# A minibinder for a Campylobacter formyltransferase family protein

The site on this Campylobacter formyltransferase family protein mixed bulky tryptophans and aliphatic side chains with polar loops. A binder had to cover the nonpolar surface without leaving the neighbouring polar groups buried and unpaired. All structures and binding effects here were predicted and could be mistaken.

Target sequence: MRFKNVFVVGKGRVALECAKIARSRFKNVELLNLDNIQDKDIFFNKLKNTFIVSANNFYIFKKVCVENNYIINYHNSLLPSHRGVNAHIWSIWSGDTKSGISWHEVESTIDTGGVLIQKEIAIKDMSANELLLAQHKVAIFAFDELLNSGFDAKFKVIHTSAGGGVSYIKDVSFQTLEFWI

Starting binder: MSKITITGEEFLEIVRKALKKAGGEMPDVSFEEMKRRARLALNAEPEGPLSLATFIALMAALIAAKSESDDPDTVSGENLEKLRKLLELAEQ

Predicted complex (target, then binder):
Amino acid sequence: MRFKNVFVVGKGRVALECAKIARSRFKNVELLNLDNIQDKDIFFNKLKNTFIVSANNFYIFKKVCVENNYIINYHNSLLPSHRGVNAHIWSIWSGDTKSGISWHEVESTIDTGGVLIQKEIAIKDMSANELLLAQHKVAIFAFDELLNSGFDAKFKVIHTSAGGGVSYIKDVSFQTLEFWI
Amino acid sequence: MSKITITGEEFLEIVRKALKKAGGEMPDVSFEEMKRRARLALNAEPEGPLSLATFIALMAALIAAKSESDDPDTVSGENLEKLRKLLELAEQ
């Protein structure tokens, strides 16, 4: 893959550290602050031949962007397990003995994408927060490994049959603290 | 709910029904195992928006972890009020 332009999209440690790693490998790397983008669809749908690294990003790339660019996404599980948001919480809730991370391709269908690399993490007696921190460290290491070894998809990630429509609670932390404390 | 106290098994069944309605799943576990997992998830920091199912699971874990009574197999008092609120959310 030969890209001149790289956008890193998302908030948090994985996005930040992956942008630093990408800057050592690519000429033009930008960590995007999506809060500064008025119309995200307009911005992303104009991109061509761009490498997009999505990590802790909840903006959904549209079909035209996906078809014209190369997009990879970090997910904090061993896909296809725990495909939803906050997989570290669900891994603890399920009593899993192992978790991990996946870097996968984003394809024009929301139900599939090639898995590029996975790394296992033994949960043992980790808290959900300890697991999340371990996943961040391993994801950053795995991204560096991908840039060294190349982007060869191992298998397709199968999405849930329910599709992407999930109801989300707005501003849960504020409402939760007042009632539950 | 008309009861002041419910058993851990009754609590689990209520949570299982609420999670199923919200698109989540309840593991097949004892109430004591649920309390153990709840301690590991206590004060978990979300990384992204919370689905209704994730919120119900976190709040059920909090209720289970905070249920300190003379009988460890029961849920009572203020924690029953919190359970009632979870049921209301699941009915949305």

Each design mutated the parent sequence, the best binder up to that point.

## L19M + A44L + L58A

L19M + A44L + L58A sharply decreased predicted affinity relative to the parent sequence. Binder L19 had packed against target W93, and binder A44 and L58 against target I89. No reliable pose emerged, leaving the individual effects unresolved.

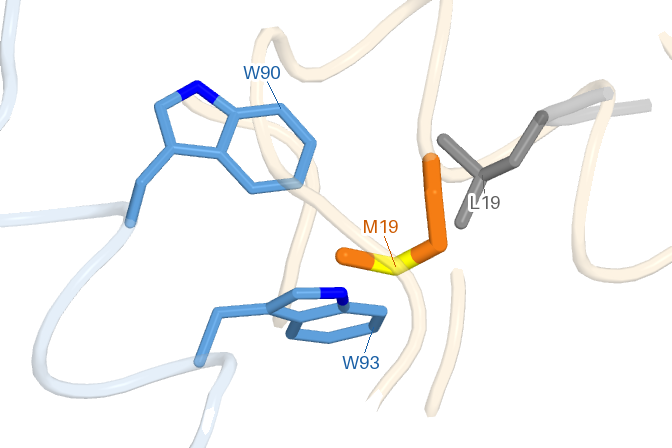
L19M overlaid on the parent pose near target W90 and W93, with the old side chain gray, the new one orange and target residues blue. Each close-up shows one of several predicted models, with close polar atoms joined by dashes; the text counts only contacts that most of the models share.

## A44G + T54V + L86Y

A44G + T54V + L86Y appeared to impair binding severely, with no dependable pose predicted. Glycine removed the methyl group that met target I89, valine lacked the hydroxyl for a hydrogen bond to target W90, and tyrosine replaced a leucine grazing target W180. Any of these could have contributed.

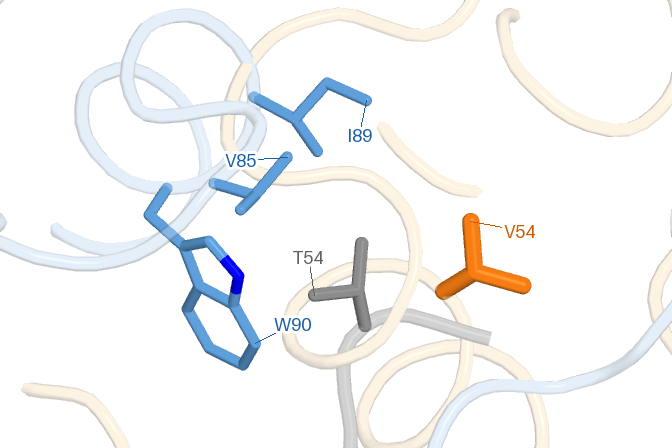
T54V overlaid on the parent pose near target V85, I89 and W90.

## N43Y + A44L + E47D

Once N43Y + A44L + E47D was introduced, the modelled interaction was badly undermined and the pose became uncertain. This binder loop had made backbone hydrogen bonds to target N129 and N86, while its E47 also bonded to target H136. Shortening the acid or crowding the loop may have disturbed that network.

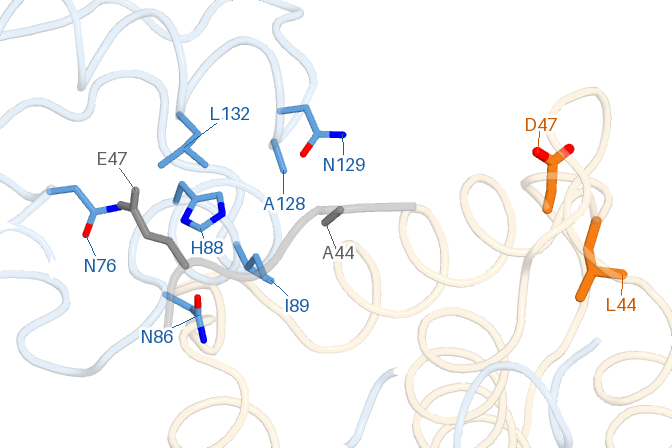
E47D and A44L overlaid on the parent pose near target N86, H88, I89, N129 and L132.

## R37D

R37D alone greatly decreased predicted affinity and left no credible pose. Arginine, in the binder's second helix, had hydrogen-bonded to the backbone of target W93 and S94. A short carboxylate cannot donate to backbone carbonyls, a likely reason for the loss.

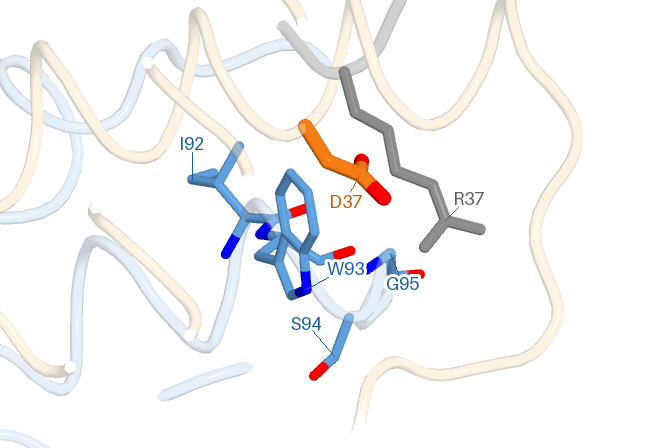
R37D overlaid on the parent pose near target I92, W93, S94 and G95.

## P72I

P72I was predicted to improve binding and entered the parent sequence. Neither residue at this strand position touched the target steadily. Elsewhere, binder P46 gained packing against target F174, and binder L58 against target L177, suggesting an indirect effect.

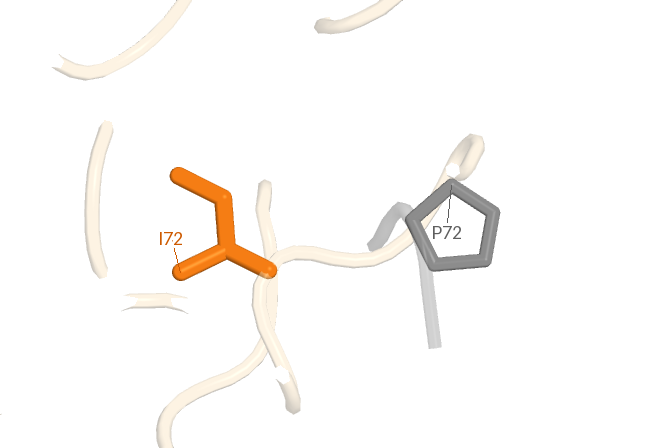
P72I, with the old binder overlaid on the new pose and no target residue near enough to draw.

## P27V + A44S + P46N

With P27V + A44S + P46N, the computed interaction was greatly weakened. The original binder residues had packed against target W93, I89 and F174, respectively. Replacing prolines may have loosened the loops, but without a trustworthy pose the cause remained open.

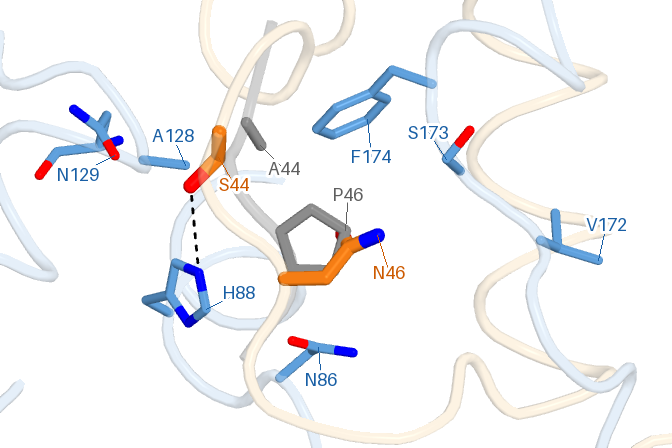
A44S and P46N near target H88, A128, N129 and F174.

## P27Q

P27Q lowered predicted affinity steeply. Glutamine lost the proline's packing against target W93, and the backbone of binder E25 lost its hydrogen bond to that tryptophan. In this sequence, proline may have helped position the loop.

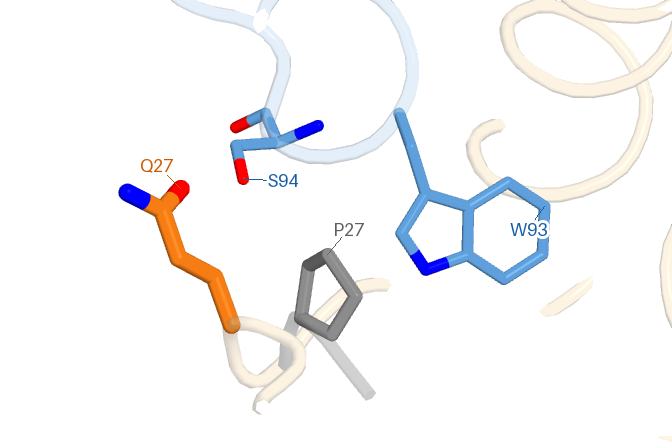
P27Q near target W93 and S94.

## M26L + R37K + P46V

M26L + R37K + P46V appeared to impair binding in the model. Binder L26 and V46 retained packing against target W93 and F174, but K37 lost arginine's hydrogen bonds, suggesting that positive charge alone was insufficient. Binder L19 and E25 also lost contact with W93, although binder E45 gained a salt bridge to target R13.

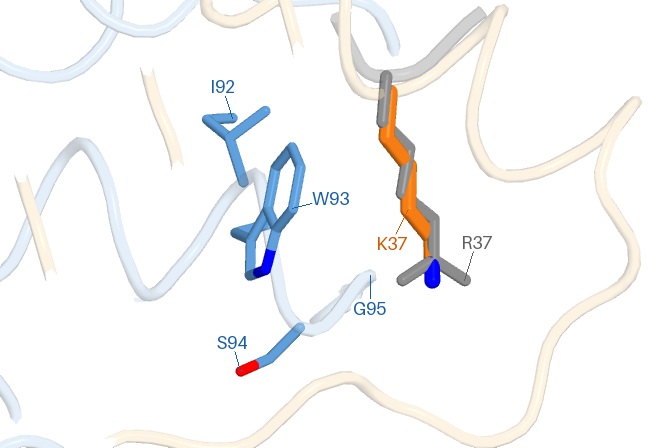
R37K near target I92, W93, S94 and G95.

## L52P + A57V

Once L52P + A57V was introduced, the predicted interaction strengthened, and both mutations were carried forward. In the binder's third helix, P52 gave up leucine's contacts with target S167 and I169, while V57 still packed against target W90 and W93. Valine may have filled that space better, though neither mutation was tested alone.

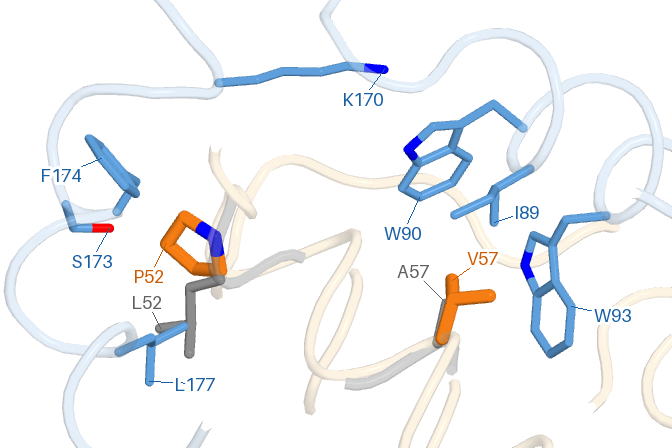
L52P and A57V near target W90, W93 and F174, with the old binder overlaid on the new pose.

## S2E + P27E + A41I

S2E + P27E + A41I increased predicted affinity and became the parent sequence. Binder A41 had only brushed target I92 and A128, whereas I41 packed against target I92 and W93, and binder L40 also reached I92. This fuller packing plausibly contributed, as binder E2 made no steady contact and E27 merely grazed target S94. Proline at binder position 27 was therefore dispensable in this combination.

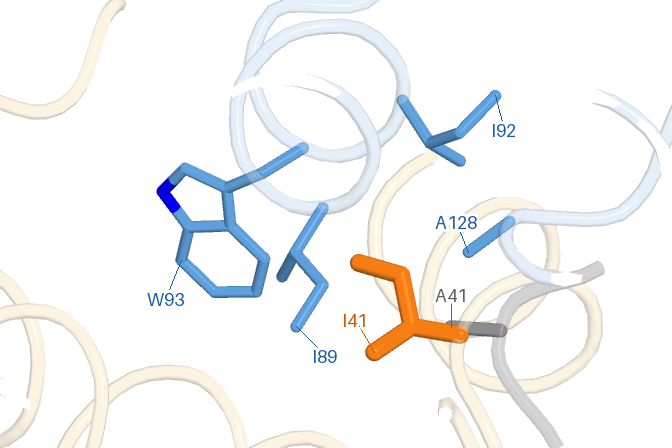
A41I near target I89, I92, W93 and A128.

## A44M + E45D

A44M + E45D was predicted to impair binding. Methionine extended the packing from target I89 to H88 and N129, but binder position 45 lost its backbone hydrogen bonds to the latter pair, and binder N43 lost its bond to N129. Added bulk may have displaced the loop.

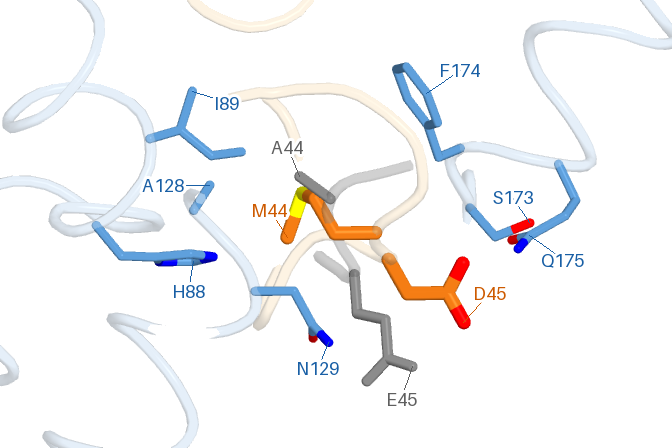
A44M and E45D near target H88, I89, A128 and N129.

## A44V + E47F + M59R

With A44V + E47F + M59R, the modelled interaction weakened. Binder V44 added contact with target A128, and F47 packed against target F58, H88 and L132, but glutamate's hydrogen bond to target H136 disappeared. Binder R59 lost methionine's packing against target W180, and the loop lost backbone bonds at E45 and P49. The new packing apparently did not compensate.

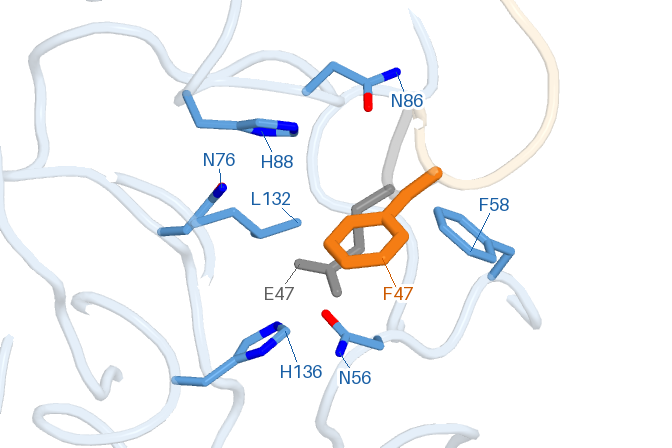
E47F near target F58, N86, H88, L132 and H136.

## L62M

L62M left predicted affinity about equal to that of the parent sequence and was not adopted. Binder L62 had met target W180 in the starting complex, but by now neither leucine nor methionine made steady contact, consistent with the neutral result.

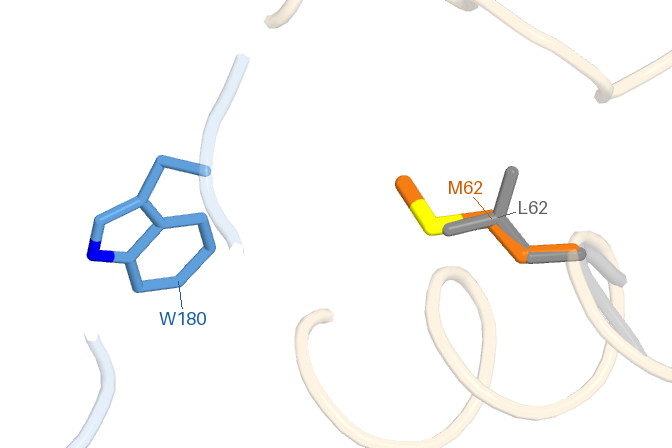
L62M near target W180.

## R37N + A44T + L58A

R37N + A44T + L58A appeared to impair modelled binding severely. Binder N37 bonded to the backbone of target W93 but no longer to S94, and both T44 and A58 lost packing against target I89. Threonine gained a hydrogen bond to target N129, while binder E45 lost its backbone bonds. The damage could not be traced to one mutation.

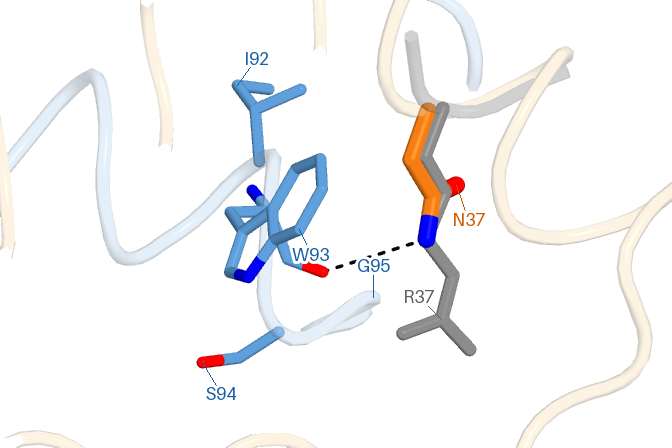
R37N near target I92, W93, S94 and G95.

## I41A + T54S

Once I41A + T54S was introduced, the predicted interaction was greatly undermined. Binder A41 no longer packed against target I92 and W93, and binder L40 and V15 lost contacts there too. Binder S54 kept the hydrogen bond to target W90 but lost threonine's packing. Both mutations removed carbon, probably leaving the nonpolar patch poorly covered.

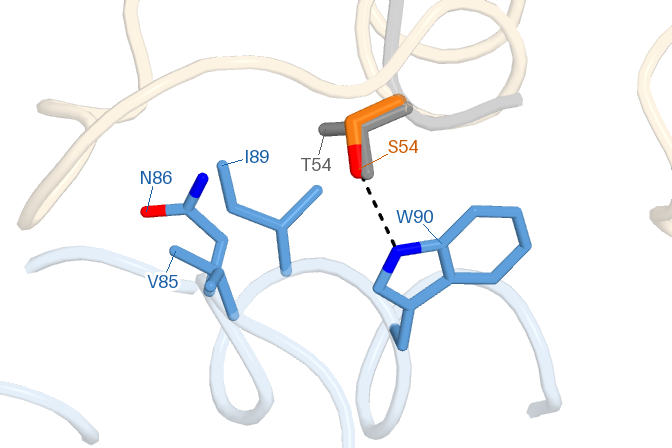
T54S near target V85, N86, I89 and W90.

## L50I

L50I roughly matched the parent sequence in predicted affinity and was not retained. In this binder loop, leucine had skimmed target N86 and F174, whereas isoleucine packed against target W180. The new contact brought no evident benefit.

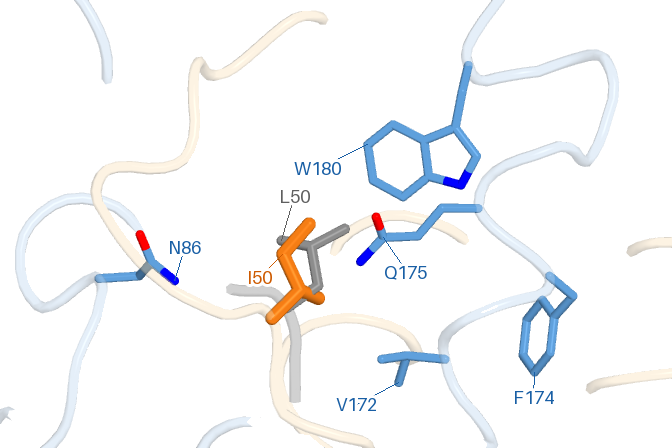
L50I near target N86, F174 and W180.

## T54D

T54D was predicted to impair binding drastically and yielded no reliable pose. Binder T54 had both packed against and hydrogen-bonded to target W90. Aspartate probably placed a charge in nonpolar surroundings, where shedding water is costly.

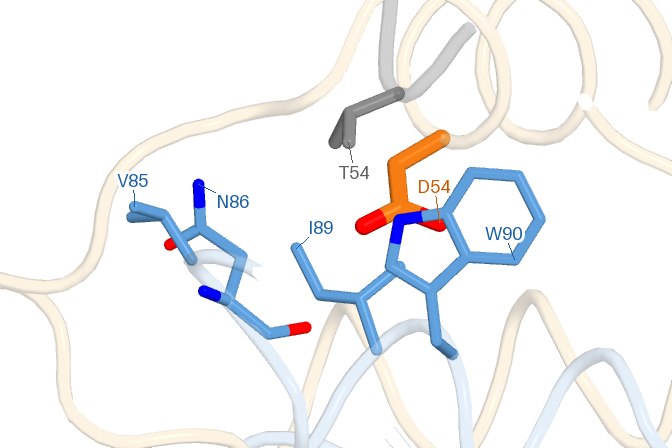
T54D overlaid on the parent pose near target V85, N86, I89 and W90.

## What the target wanted

The best design carried S2E + P27E + A41I + L52P + A57V + P72I. It was predicted to bind far better than the starting binder, with a confidently modelled interface.

Final binder: MEKITITGEEFLEIVRKALKKAGGEMEDVSFEEMKRRARLILNAEPEGPLSPATFIVLMAALIAAKSESDDIDTVSGENLEKLRKLLELAEQ

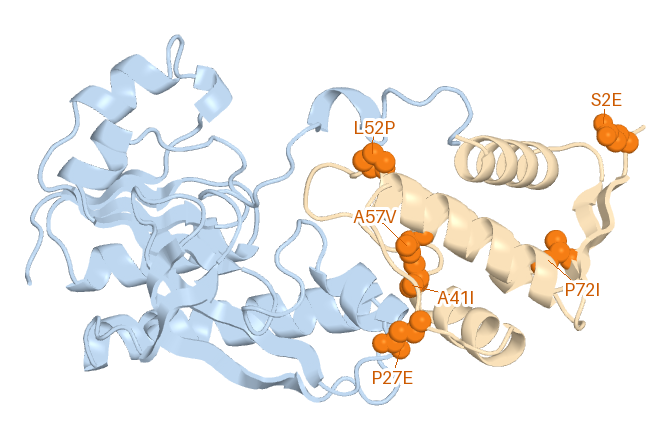
The final complex, with the target pale blue, the binder pale orange and side chains that differ from the start as orange spheres.

The predictions favored nonpolar coverage of target I89, W90, I92 and W93. Binder V15, L19, M26 and M34 gathered around W93, with I41 and V57 adding branched side chains and L58 covering I89. Binder F55 and M59 supplied hydrophobic contact with target W180.

The favored polar anchors were binder R37, long enough to bond to the target backbone at W93 and S94, and T54, offering target W90 both a hydroxyl and a methyl group. Aspartate at either position was strongly disfavored.

The predictions also favored preserving the binder loop from N43 to P49, with its backbone bonded to target N86, H88 and N129, E47 paired with target H136, and alanine at position 44. Every replacement of that alanine fared worse, though always alongside other mutations. The trade to avoid was extra packing at the expense of this loop's hydrogen bonds.